# Swapping side chains on a nanobody against virulence-associated protein a

The target was virulence-associated protein a from Hyphomicrobiales, possibly a single domain of it.

Target sequence: MKNYIAIHPGEILREEYLKEYALSAYALAKALNVPRTRIERIVAENSRITPDTALRLASFFDTTAEFWLNMQAAYDVSVLQAEKADEFSKISKFECRV

Starting nanobody: QVQLQESGGGSVQAGGSLTLSCAASGYTDNILRMGWFRQAPGKENEGVAAIDNDTGETTYADSVKGRFTISRDNAKDTVYLRMNSLKPEDTAIYYCASFSWDPSESKWKFYWGQGTQVTVSS

This is the structural model for those sequences.
Amino acid sequence: MKNYIAIHPGEILREEYLKEYALSAYALAKALNVPRTRIERIVAENSRITPDTALRLASFFDTTAEFWLNMQAAYDVSVLQAEKADEFSKISKFECRV
Amino acid sequence: QVQLQESGGGSVQAGGSLTLSCAASGYTDNILRMGWFRQAPGKENEGVAAIDNDTGETTYADSVKGRFTISRDNAKDTVYLRMNSLKPEDTAIYYCASFSWDPSESKWKFYWGQGTQVTVSS
């Protein structure tokens, strides 16, 4: 089923940032001034990146908050589309003038 | 400032062993993590091994797992990289790094040693 699901942003944080810079979730959490478990759950793909976490990551890694939040949104949409395709397909399109 | 000094580099035949050490000095009060990066000719830097100071948790690059061991001497702010079963592709400049608080800039940053050459002959 992974073919239908977008990448969780925790995979990017883990593989492209923590691994690339040889940082642990512990060291990142300390640098971000957040609980260690927050970072651990995100990199395990068991928790969402919230706007608060996205802003902290953006400051630390010199990205935008939107970089993280857009990946999270794409993941969330892909999960819902995979789970509820039939439900969404039953919604009629709005027929605007012209 | 944190200062890092590597030692133990050199030349060895394939299958041999070396142990690198890295001593931290200067402002060492807030070192969170120490480790090793390497750069082979024509390649990017890659992380090799690292250890968290408080938890002792270690990480290794896939290419060195089972062959390299990082350890820390809690009394001396020193880390060691024991390298066994060395291969020609392990030839690189090995850099010690620390992830430490910089009080003058009020931020966490990496500090780097000057590097030590490891050459593995086939």

All structures and outcomes here were computed predictions, untested by experiment.

The nanobody began with all three binding loops on the target. In CDR1, Leu32 lay against target Lys30, and Arg33 hydrogen-bonded to the backbone of target Ala22. In CDR2, Asp52 and Asp54 hydrogen-bonded to target Ser24 and Tyr26 respectively, while Glu57 formed a salt bridge with target Arg36. CDR3 spread Phe99, Trp108 and Phe110 over the target's Tyr21, Leu23, Ala27, Ala31 and Phe60. Numbering is sequential along each chain and follows no antibody scheme.

## E57Y, F99S and F110H

The candidate with E57Y, F99S and F110H was predicted to bind far more weakly than the start. It had no reliable pose, so only the old contacts offered clues. The swaps removed the charge facing target Arg36 and both phenyl rings covering target Leu23, and any of these losses could have mattered.

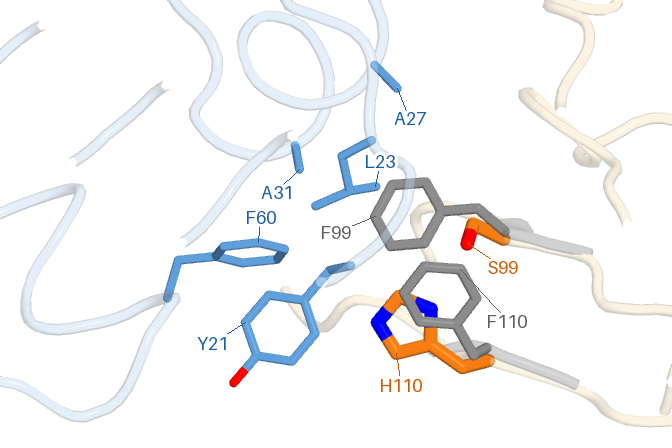
F99S and F110H are overlaid on the earlier pose, with old side chains gray, new ones orange, and target Tyr21, Leu23, Ala27, Ala31 and Phe60 blue. The close-ups each come from a single predicted structure, whose polar contacts are dashed; the discussion ignores those that don't recur across predictions.

## L32K and D52E

With L32K and D52E, the binder fell far short of the start in modelled binding. Its placement was uncertain. The new lysine may have repelled target Lys30, or the longer glutamate may have overshot the hydrogen bond to target Ser24.

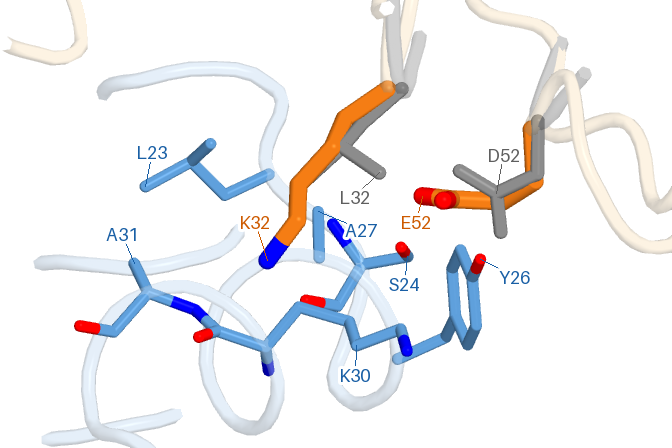
L32K and D52E are overlaid on the earlier pose near target Ser24, Tyr26 and Lys30.

## R33E and D52L

Together, R33E and D52L impaired predicted binding relative to the start. No dependable pose emerged. One swap reversed the charge beside the backbone of target Ala22, and the other removed a hydrogen-bond partner of target Ser24, so both plausibly suited that loop poorly.

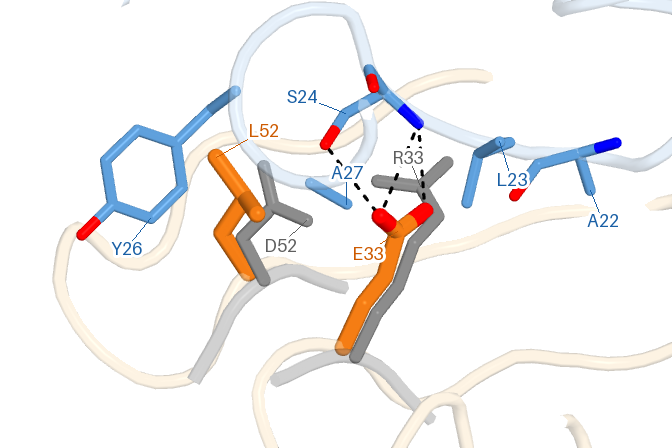
R33E and D52L are shown with target Ala22, Ser24 and Tyr26.

## R33Q

For R33Q, the computed verdict was neutral for binding. Glutamine kept the hydrogen bond to the backbone of target Ala22 and added bonds to the backbone and side chain of target Ser24. It also met target Ala27 but left Leu23, perhaps an even trade. The start remained the best design so far.

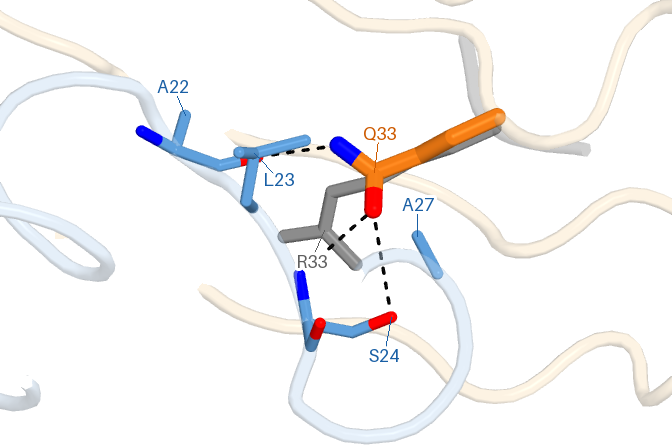
R33Q is shown with target Ala22, Leu23, Ser24 and Ala27.

## R33G, D54E and G56D

The swaps R33G, D54E and G56D strongly disfavored predicted binding, and the pose was unresolved. Glycine had no side chain to reach target Ala22, glutamate lengthened the acid beside target Tyr26, and binder Gly56 had made no steady contact. Their effects could not be separated.

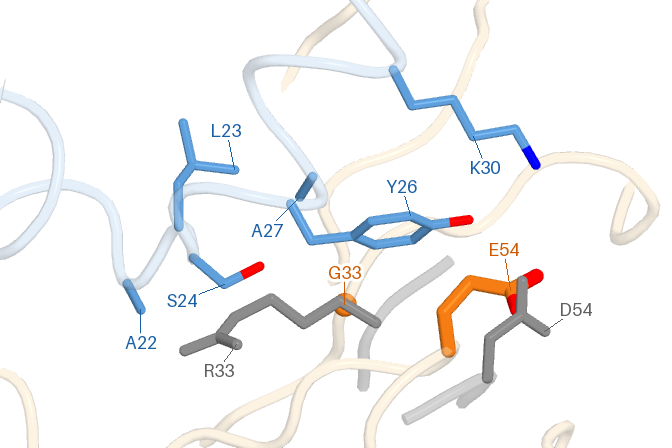
R33G and D54E are shown with target Ala22, Ser24 and Tyr26.

## R33Q, D52T and E57D

The combination of R33Q, D52T and E57D was classed as affinity-enhancing in the prediction. Binder Gln33 again hydrogen-bonded to target Ala22 and Ser24. Binder Thr52 stayed against target Tyr26 but gave up the bond to Ser24. Binder Asp57 kept the salt bridge to target Arg36, though near the like charge of target Glu40.

Meanwhile, binder Asp54 exchanged its hydrogen bond to target Tyr26 for a salt bridge with Arg36. Since R33Q alone had been neutral, the gain probably needed at least one CDR2 swap. All three were carried forward.

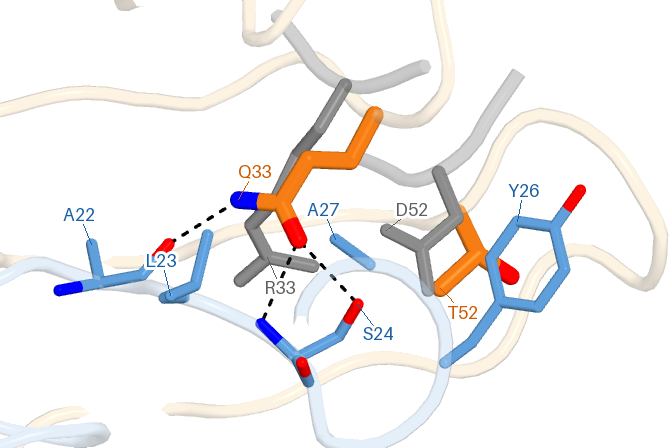
R33Q and D52T are shown with target Ala22, Ser24 and Tyr26.

## D29S and T52D

The binder with D29S and T52D was predicted to underperform the best design so far. Its position 29 made no steady contact before or after. Restoring binder Asp52 recovered the bond to target Ser24, while binder Asp54 let go of target Arg36 and hydrogen-bonded to Tyr26 again. This suggested that threonine supported a better CDR2 arrangement, although D29S could have contributed to the loss.

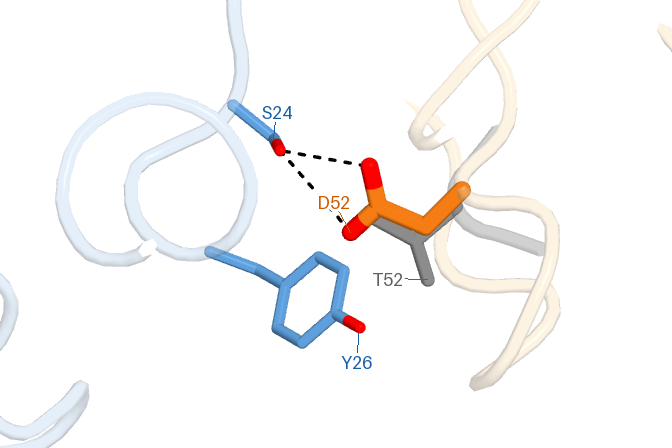
T52D is shown with target Ser24 and Tyr26.

## D54V

On its own, D54V severely impaired modelled binding. Aspartate had rested on target Tyr26 and paired with Arg36, whereas the valine candidate could not be placed reliably. A branched, nonpolar side chain may have suited neither the loop's shape nor its polar surroundings.

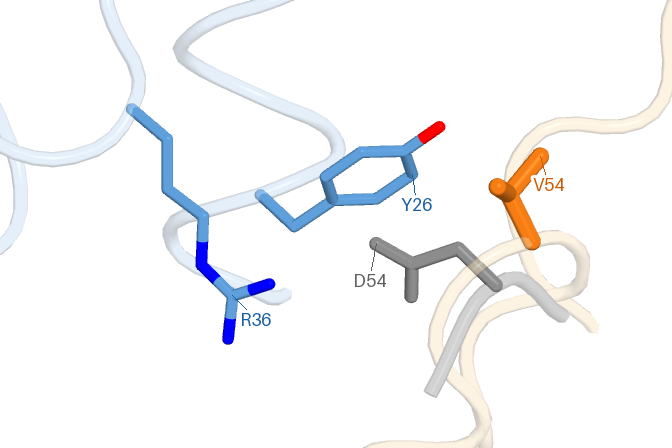
D54V is shown with target Tyr26 and Arg36.

## L32A and T55E

The verdict on L32A with T55E was stabilizing for predicted binding. Binder Ala32 still touched target Tyr26 and Ala27 but no longer Lys30, whose backbone gained a hydrogen bond from binder Trp108. Binder position 55 only grazed target Arg36 before and after. Trimming the leucine may have let the tryptophan settle, but neither swap was tested alone. Both were kept.

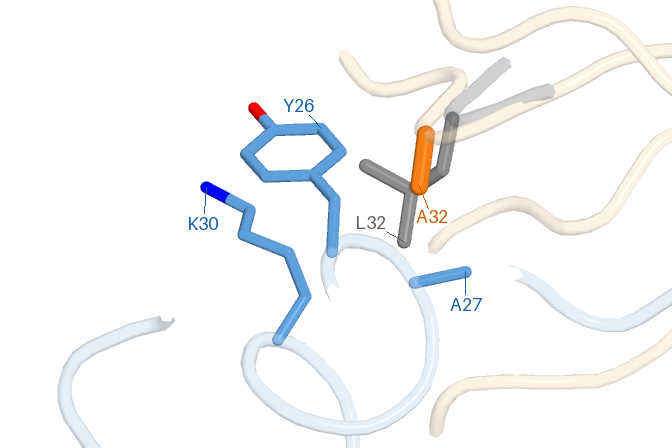
L32A is shown with target Tyr26, Ala27 and Lys30.

## A50Y

Within CDR2, A50Y favored computed binding. Alanine had scarcely reached target Ala22, whereas tyrosine lay across Ala22, Leu23 and Ser24. Filling that space apparently outweighed the loss of packing between binder Gln33 and target Leu23, and between binder Phe37 and target Tyr21. This candidate became the best design so far.

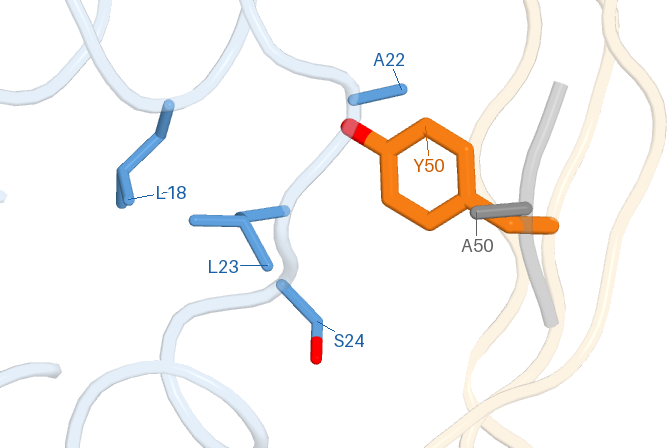
A50Y is shown with target Leu18, Ala22, Leu23 and Ser24.

## A32L, Q33M and D54W

The prediction classed A32L, Q33M and D54W together as strongly affinity-reducing, with no trustworthy pose. Methionine could not reproduce glutamine's hydrogen bonds to target Ala22 and Ser24, and the other swaps added bulk beside target Tyr26. Lost polar contacts and crowding were both plausible causes.

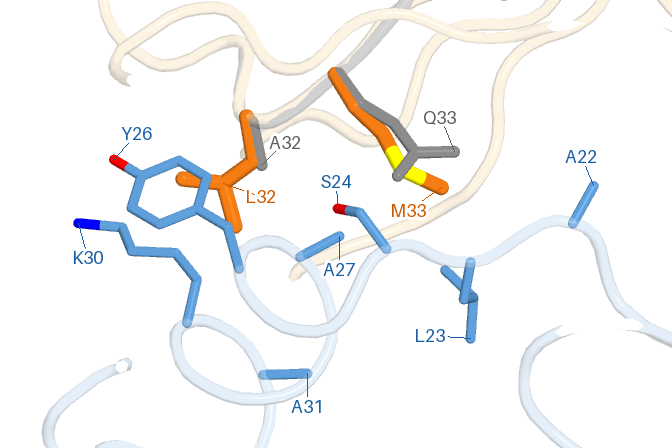
Q33M and A32L are overlaid on the earlier pose near target Ala22, Ser24, Tyr26 and Ala27.

## F99L and F110L

With F99L and F110L, predicted binding fell far below that of the best design so far. Binder Leu99 still met target Leu23 and Ala27 but missed Ala31 and Phe60. Binder Leu110 left target Leu23 and only brushed Tyr21, and binder Trp108 lost its hydrogen bond. Hydrophobicity alone seemed insufficient, as this patch probably needed the reach of at least one of the rings.

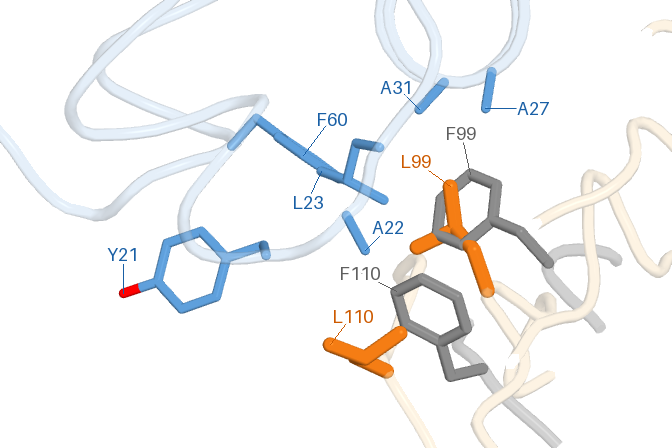
F99L and F110L are shown with target Tyr21, Leu23, Ala31 and Phe60.

## D57E

D57E hardly moved predicted binding and was not kept. Either acid paired with target Arg36 while sitting near target Glu40, so the extra length apparently left attraction and repulsion in much the same balance.

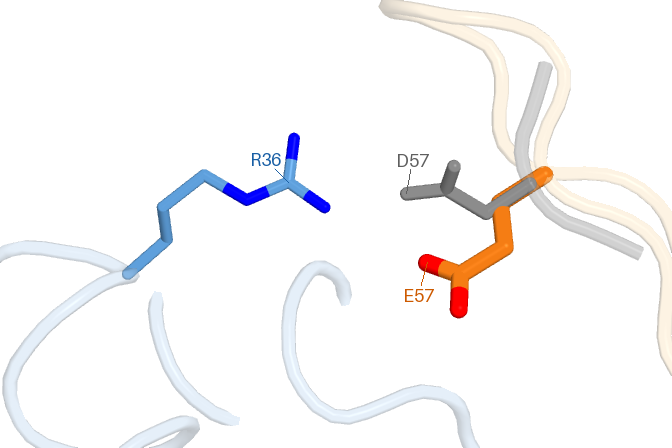
D57E is shown with target Arg36.

## Y50K, D57N and F99R

For Y50K, D57N and F99R, the computed verdict was strongly destabilizing for binding. The pose was uncertain. Two contacting rings had become positive side chains, and an acid facing target Arg36 was gone. Burying arginine against target Leu23 and Phe60 would probably be costly, though its share was not isolated.

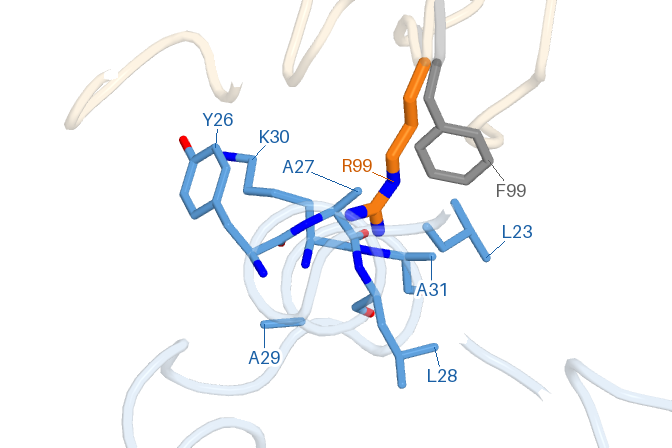
F99R is overlaid on the earlier pose near target Leu23, Ala27 and Ala31.

## D54N

D54N had a neutral influence on modelled binding and was not adopted. Asparagine stayed against target Tyr26 without the salt bridge to Arg36. The charge therefore seemed dispensable, and valine's earlier penalty more likely reflected its shape or lack of polarity.

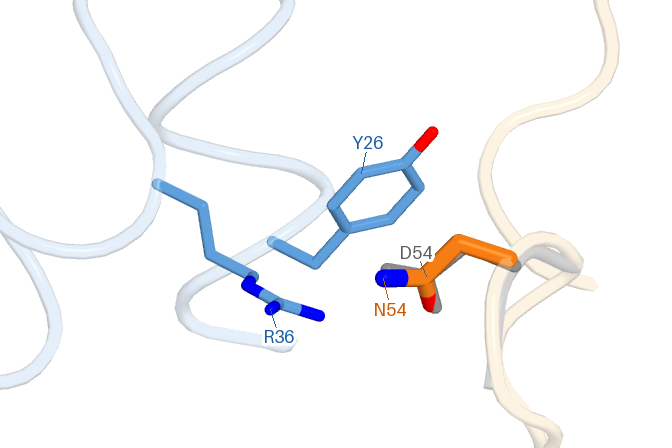
D54N is shown with target Tyr26 and Arg36.

## D57T

D57T was predicted to be affinity-neutral. Threonine made no steady target contact, shedding both the attraction to target Arg36 and the repulsion from Glu40, which may have roughly cancelled. The binder kept Asp57.

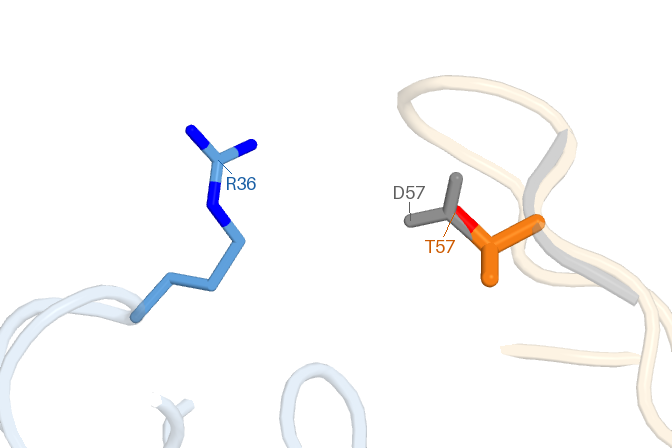
D57T is shown with target Arg36.

## T52M, F99N and W108I

The binder with T52M, F99N and W108I was expected to bind far less well than the best design so far, and it found no convincing pose. Asparagine brought polarity to the hydrophobic patch, isoleucine could not replace tryptophan's hydrogen bond to target Lys30, and methionine added length beside target Tyr26. Each could have contributed.

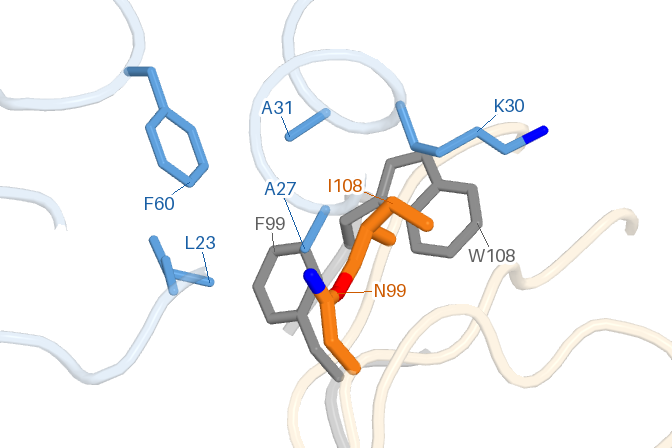
F99N and W108I are overlaid on the earlier pose near target Leu23, Lys30, Ala31 and Phe60.

## Y50D and F99L

Y50D with F99L greatly impaired predicted binding. The new contacts were uncertain, but the swaps removed one ring from the target's Ala22 to Ser24 loop and another from its hydrophobic patch, making lost packing a likely cause.

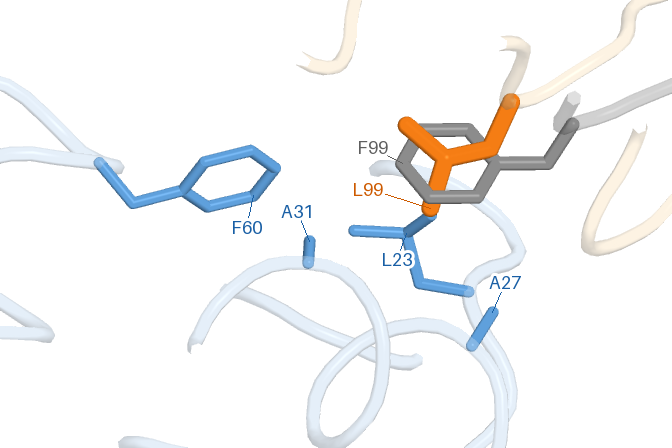
F99L is shown with target Leu23, Ala27, Ala31 and Phe60.

## The final design and what the target wants

The best design overall carried L32A, R33Q, A50Y, D52T, T55E and E57D. It had a confidently modelled interface and was predicted to bind far better than the start.

Final sequence: QVQLQESGGGSVQAGGSLTLSCAASGYTDNIAQMGWFRQAPGKENEGVAYITNDEGDTTYADSVKGRFTISRDNAKDTVYLRMNSLKPEDTAIYYCASFSWDPSESKWKFYWGQGTQVTVSS

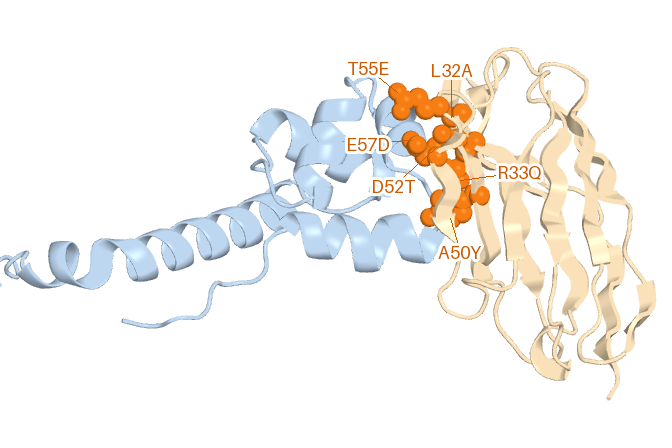
The whole final complex is shown with the target pale blue, the binder pale orange and the changed side chains as orange spheres.

The predictions favored an aromatic core of binder Phe99, Trp108 and Phe110 over target Leu23, Ala27, Ala31 and Phe60. Every candidate that replaced Phe99 fared far worse, although each also carried other swaps. Along the target's Ala22 to Ser24 loop, they favored binder Tyr50 for packing, the only gain traced to a single swap, and a hydrogen-bond donor such as glutamine or arginine at binder position 33.

Beside target Tyr26, the favored binder residues were compact: alanine at 32 and threonine at 52, both introduced alongside other swaps, and polar aspartate or asparagine at 54. Either salt bridge to target Arg36 could be lost alone at little predicted cost, and binder position 57 accepted aspartate, glutamate or threonine. The predictions argued against shrinking or charging the aromatic core, removing the donor at 33, or placing a hydrophobic side chain at 54.